# Swapping residues in a nanobody against a MoaD/ThiS family protein

The target is a MoaD/ThiS family protein from a Chloroflexota bacterium.

Target sequence: MSEIAVRVRYFNVLAVYAGTKQAEVTLPAGTTVRGLLDRLVETNPDAFRRALVRGDALSSYLRVFRNDTLVGADGFDEPVAEGDQFMLFPAIAGGAGV

Starting nanobody, numbered sequentially along the chain: QVQLQESGGGLVQAGGSLRLSCAASRSIFSSYSMNWYRQPPGMQRELVATIGIFGGTRYADSVKGRFTISRDRARNTVYLQMNSLKPEDTGVYYCNALEVREGSGGRPQYWGQGTQVTVSS

Modelled complex:
Amino acid sequence: MSEIAVRVRYFNVLAVYAGTKQAEVTLPAGTTVRGLLDRLVETNPDAFRRALVRGDALSSYLRVFRNDTLVGADGFDEPVAEGDQFMLFPAIAGGAGV
Amino acid sequence: QVQLQESGGGLVQAGGSLRLSCAASRSIFSSYSMNWYRQPPGMQRELVATIGIFGGTRYADSVKGRFTISRDRARNTVYLQMNSLKPEDTGVYYCNALEVREGSGGRPQYWGQGTQVTVSS
């Protein structure tokens, strides 16, 4: 099996921009947490991407949990596994516009 | 306006290595995925490698394990390290920036002029 599935729960404005509180995401085996985030922004409206980015990089205020453990700096390069559960918390209050 | 300029191509023996560079005229990595394509002689351009805005990478099966895409945000530059080169890797290599967003319409993108890679047997 060359594909795996993970589940992602969206919190705060991410759920609004995604139009759902959660999604199942199918990914090639070997995809990292960074790769998951890249897939999520490719498949959601631009407002979703803007909520995850600060300046020219991933927002330091974004909190990502993998199976209830906060993903630290080194964890973003770890491959995801079948059945992983992610929670995404943008620390910045979202809104329409300014 | 984003201008992309590739460099690092050339003639190399099979089994050798080259590193391609792609300099962008301004900072774009927060909203554009960066791609390397190649066009073998007499063939259509094909995707070789991608690096997403958060740094996730993807590779064509034909280059997986031999090529590595990377970037330097401070220099606005994307690299393609090509190892264990084969004659089949011969072609013009193009840097491409593609705006990240959902949609089925045309996506804004920019292309470099290309750099020739020739791998002799």

All structures and outcomes here are computed predictions, not laboratory measurements.

## G to Y at position 55

Swapping G to Y at position 55, in the binder's CDR2 loop, lowers predicted affinity relative to the start. Like the glycine, the tyrosine only grazes target R34 and D38, so its ring adds little. Elsewhere, binder R73 gains packing against target D56, but binder E102 loses its contacts with target T43 and N44. The start remains the running best.

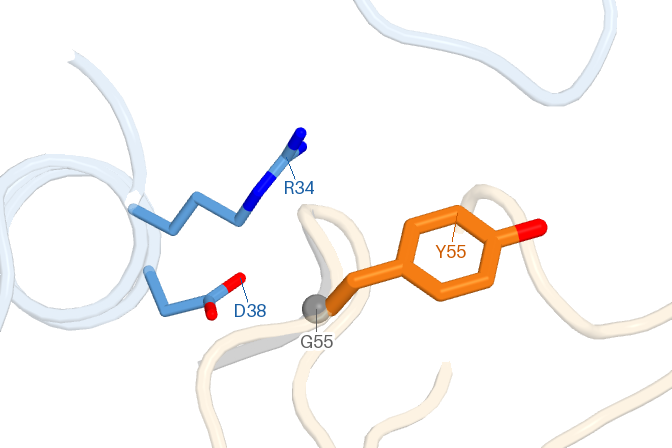
G to Y at position 55 near target R34 and D38, with the old side chain gray, the new one orange and target residues blue. Each close-up shows one of several predicted models, with close polar atoms joined by dashes; the text goes by what most predictions agree on, which may be fewer bonds.

## G to D at position 56

With G to D at position 56, in CDR2, the design ranks far lower. The backbone of binder G56 hydrogen-bonds to target D38, whereas the variant cannot be placed reliably. Repulsion between neighboring carboxylates is a plausible cause, as is the loss of glycine's flexibility.

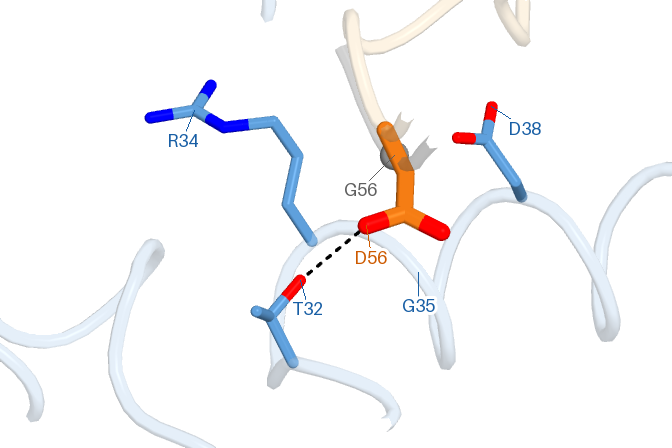
G to D at position 56 near target R34, G35 and D38.

## G to L at position 55 and E to D at position 102

Combining G to L at position 55 with E to D at position 102, in CDR3, is predicted to destabilize the complex greatly. Binder G55 originally brushes target R34 and D38, while binder E102 rests against target T43 and N44. The variant has no dependable binding geometry, and neither swap can be blamed alone.

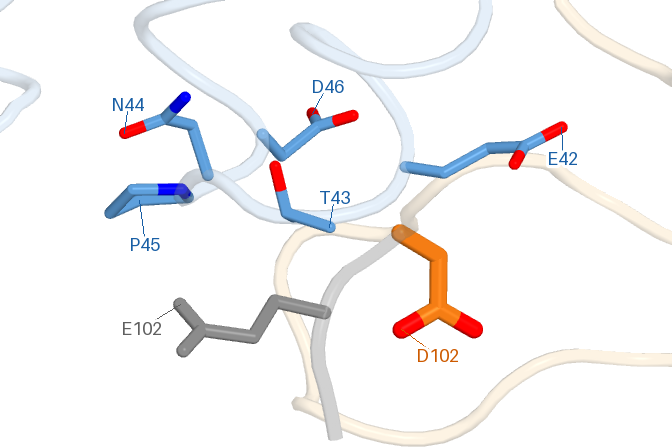
E to D at position 102 near target T43 and N44, with the variant laid onto the earlier pose.

## F to L at position 54

Swapping F to L at position 54, in CDR2, leaves predicted affinity about unchanged. The phenylalanine nestles against target L37, D38, V41, L52, V53 and L58, and its backbone hydrogen-bonds to R34 and D38. The smaller leucine gives up V41, L52 and the R34 bond.

The binder also shifts, which may compensate: its K64 hydrogen-bonds to the backbone of target A29, and its R73 gains packing and a salt bridge with target D56, although its E102 leaves target T43 and N44. The swap is not kept.

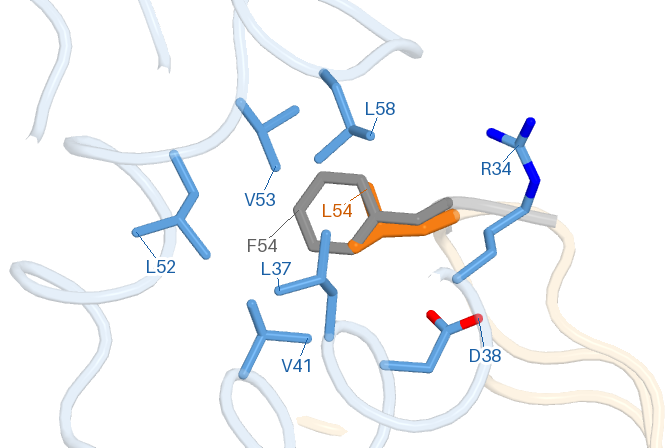
F to L at position 54 among target L37, V41, L52, V53 and L58.

## S to N at position 31 and R to G at position 101

With S to N at position 31, in CDR1, and R to G at position 101, in CDR3, the modelled interaction gets stronger. The serine hardly reaches target R49, but the longer asparagine packs against it. The glycine skims target V41 and E42, as the arginine does, and also N44. Binder R73 gains packing against target D56. Either swap could be responsible, and both enter the running best.

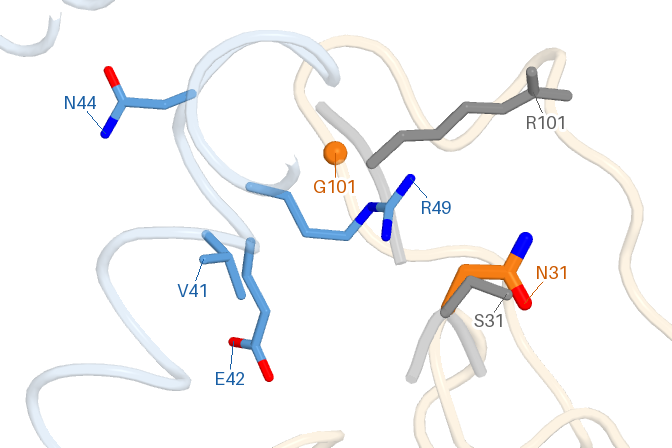
S to N at position 31 and R to G at position 101, with target V41, E42, N44 and R49.

## F to G at position 54

Predicted affinity is far lower after swapping F to G at position 54. The ring that covers the target's hydrophobic patch is gone, and no trustworthy pose emerges. Since leucine retains part of that packing, a nonpolar side chain here appears to anchor the binder.

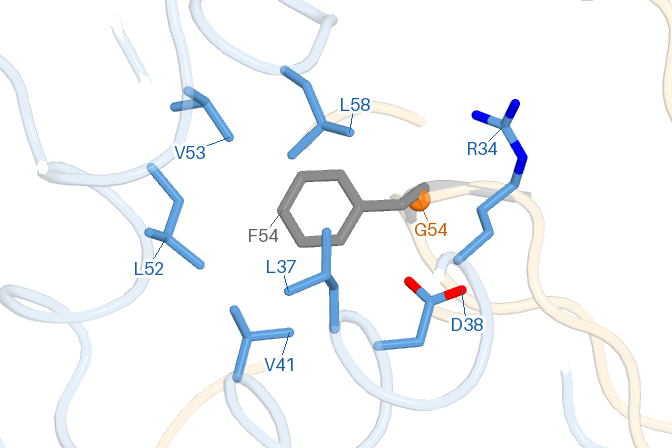
F to G at position 54 near target L37, V41, L52, V53 and L58, with the variant laid onto the earlier pose.

## G to N at position 52 and G to K at position 55

A design pairing G to N at position 52 with G to K at position 55 ranks far lower. Both CDR2 glycines lightly touch target D38, and the variant's placement is uncertain. The loop may need glycine's small size or backbone freedom, though the pair does not reveal where.

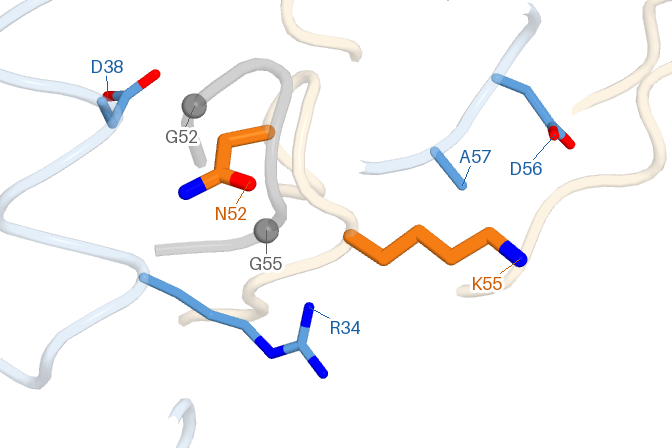
G to N at position 52 and G to K at position 55, with target R34, D38, D56 and A57.

## F to L at position 54, alongside N31 and G101

Repeated on the present running best, F to L at position 54 weakens the modelled interaction. Leucine again loses target V41, L52 and the R34 bond, and binder K64 again reaches target A29. This time binder N31 also loses target R49, binder V100 loses target V41, and binder E102 loses a backbone hydrogen bond to target N44. A swap tolerated in one sequence can be costly in another, and F54 stays.

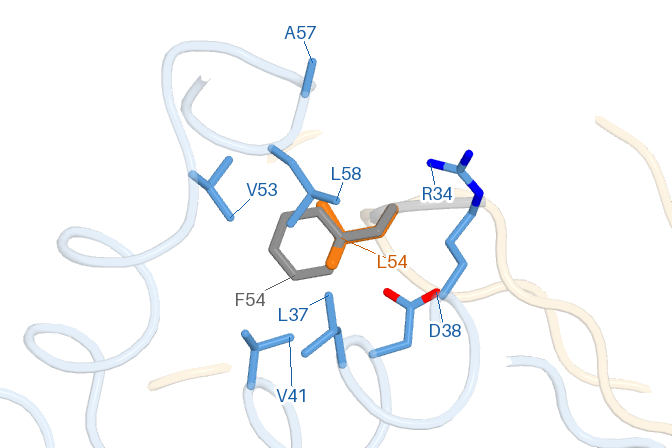
F to L at position 54 beside target R34, L37, D38, V41, V53 and L58.

## L to R at position 98

Swapping L to R at position 98, in CDR3, is predicted to stabilize the complex greatly. Neither residue makes lasting contact with the target. Farther along the loop, however, binder E102 gains a backbone-to-backbone hydrogen bond with target E42, and binder R107 forms a salt bridge with target D46. The arginine probably acts indirectly, by changing how CDR3 sits. This design becomes the running best.

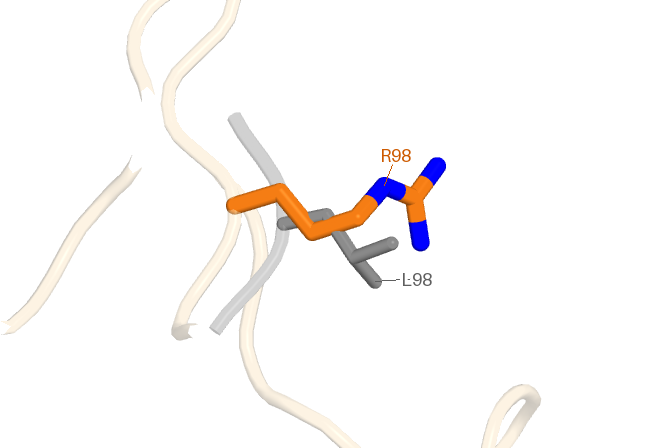
L to R at position 98, with no target residue near enough to draw.

## G to W at position 101

The modelled interaction gets much weaker with G to W at position 101. Glycine lightly touches target V41, E42, N44 and D46. Tryptophan presses against D46, and that residue's salt bridge to binder R107 disappears, suggesting that the new packing displaces a more useful contact.

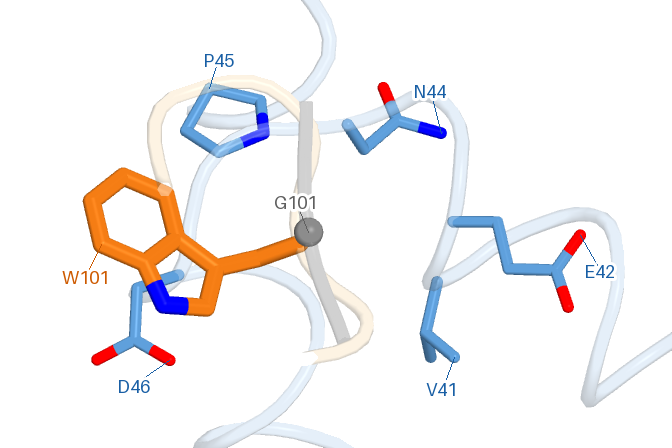
G to W at position 101 near target V41, E42, N44 and D46.

## G to S at position 101

Swapping G to S at position 101 makes predicted affinity much lower. Serine also packs against target D46. Binder E102 loses its backbone bonds to target E42 and N44 and its packing against T43, although binder S30 gains a backbone bond to target R49 and binder R107 meets target E42. Because even a small side chain is costly, the loop may depend on a shape that glycine allows.

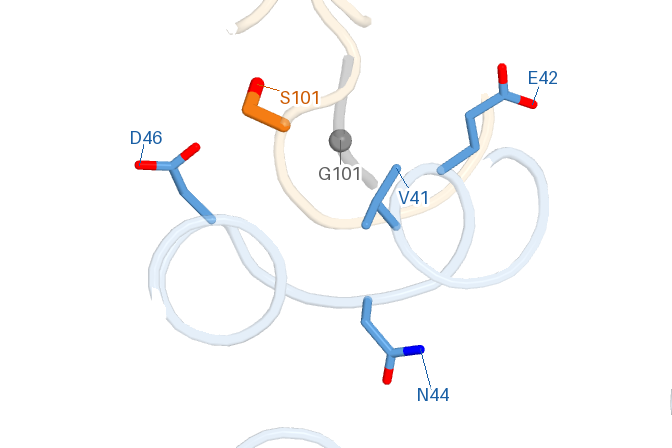
G to S at position 101 near target V41, E42, N44 and D46.

## I to L at position 53

With I to L at position 53, in CDR2, the design ranks lower. Leucine keeps the backbone bond to target D38 and the packing against R49, but misses V41. The side chains are equal in size, so the position of the branch probably matters.

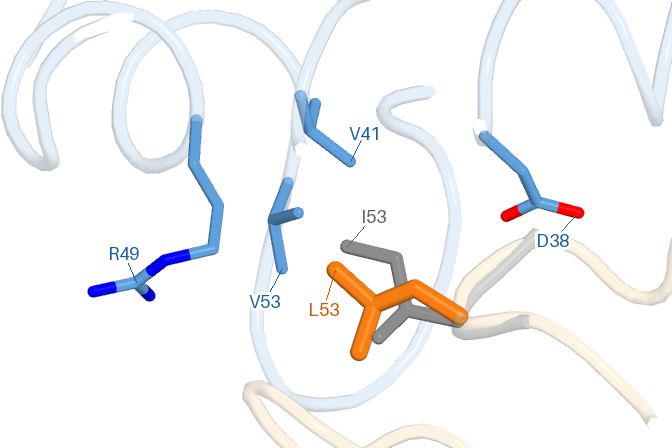
I to L at position 53 beside target D38, V41 and R49.

## R to D at position 107

Swapping R to D at position 107, in CDR3, is predicted to destabilize the complex sharply. The salt bridge to target D46 vanishes, and the aspartate finds no steady partner. Binder E102 also loses target T43. Binder E99 no longer lies near the like-charged target D46, but any relief seems too small to offset these losses.

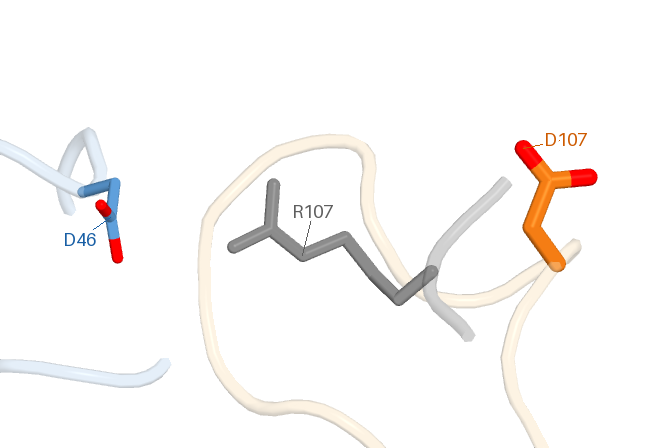
R to D at position 107 with target D46.

## V to I at position 100

Predicted affinity falls steeply with V to I at position 100, in CDR3. Isoleucine keeps valine's packing against target V41 and E42 and adds R49. Meanwhile, binder N31 loses target R49, binder E102 loses its backbone bond to target E42, and binder E99 parts from target D46. The extra carbon may crowd an already close fit.

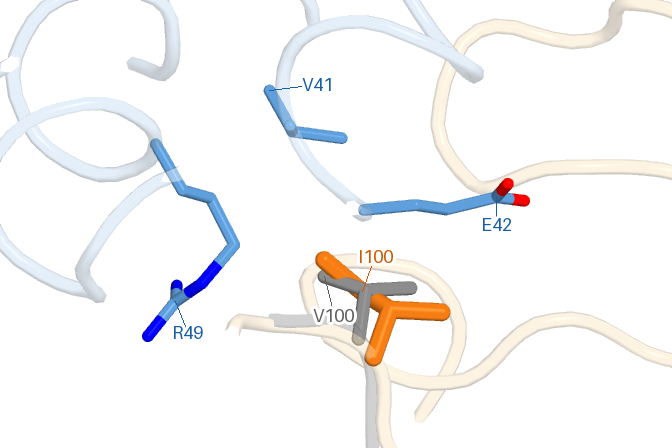
V to I at position 100 beside target V41, E42 and R49.

## F to L at position 29

Swapping F to L at position 29, in CDR1, weakens the modelled interaction. Neither residue consistently touches the target, though binder E102 loses its packing against target T43. The contacts offer no direct explanation.

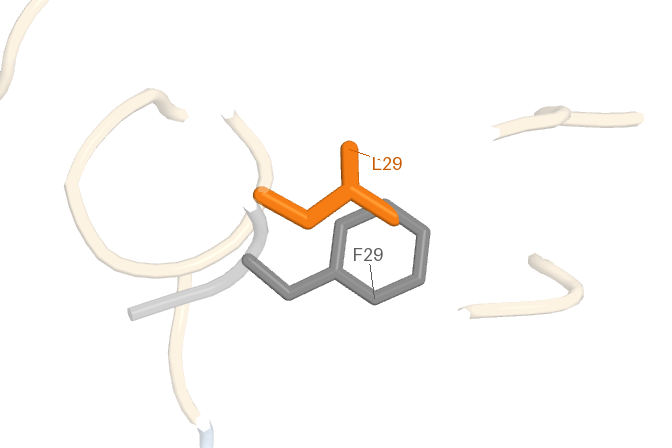
F to L at position 29, with no target residue near enough to draw.

## G to R at position 101 and E to R at position 102

The design with G to R at position 101 and E to R at position 102 ranks lower. Binder R101 packs against target D46, which loses its salt bridge to binder R107 and its closeness to binder E99. Binder E102 lies along target E42 through P45, whereas its replacement only grazes E42. Binder S30 gains a hydrogen bond to target D56, but binder N31 loses target R49. The two swaps' effects cannot be separated.

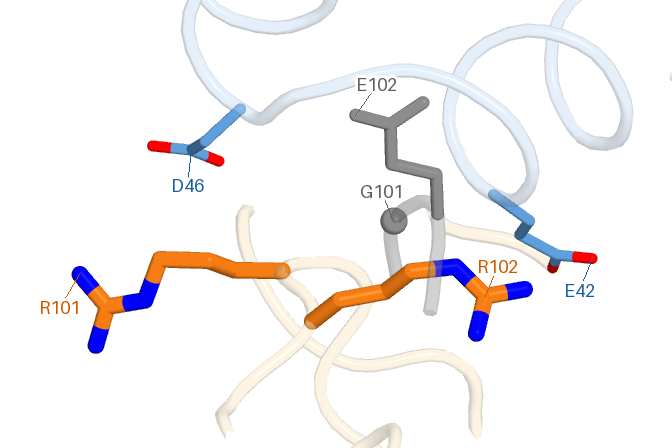
G to R at position 101 and E to R at position 102 near target E42 and D46, with the old binder laid onto the new pose.

## What the predictions favor

The best design ranks far above the start and carries S to N at position 31, L to R at position 98 and R to G at position 101.

Final sequence: QVQLQESGGGLVQAGGSLRLSCAASRSIFSNYSMNWYRQPPGMQRELVATIGIFGGTRYADSVKGRFTISRDRARNTVYLQMNSLKPEDTGVYYCNAREVGEGSGGRPQYWGQGTQVTVSS

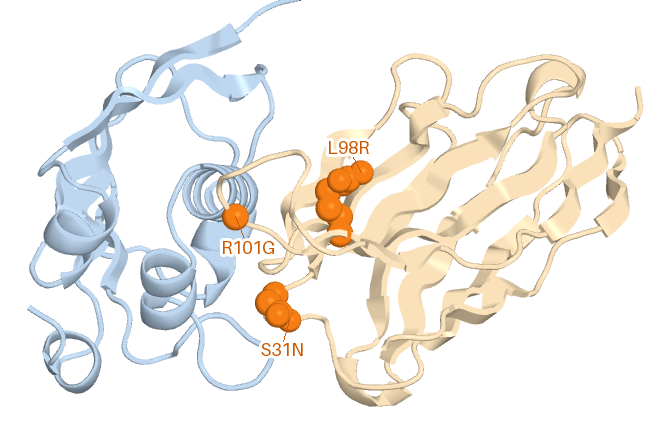
The final complex, with the target pale blue, the binder pale orange and side chains that differ from the start as orange spheres.

In CDR2, the predictions favor an aromatic F54 on the target patch of L37, V41, L52, V53 and L58, with a beta-branched I53 against target V41 and R49. The backbones of binder I53, F54 and G56 hydrogen-bond to target D38. Binder N31 packs against target R49, while binder S30 and framework R73 engage target D56.

In CDR3, they favor a compact V100 against target V41 and E42, glycine at 101, the E102 backbone paired with target E42 and N44, and a positive R107 opposite target D46. Arginine at binder position 98 appears to support this arrangement without a steady contact of its own.

The binder changes to avoid are shrinking F54, putting leucine at 29 or 53, enlarging V100, adding a side chain at 101, placing tyrosine at 55, and introducing aspartate at 56 or 107 near the target's acidic residues.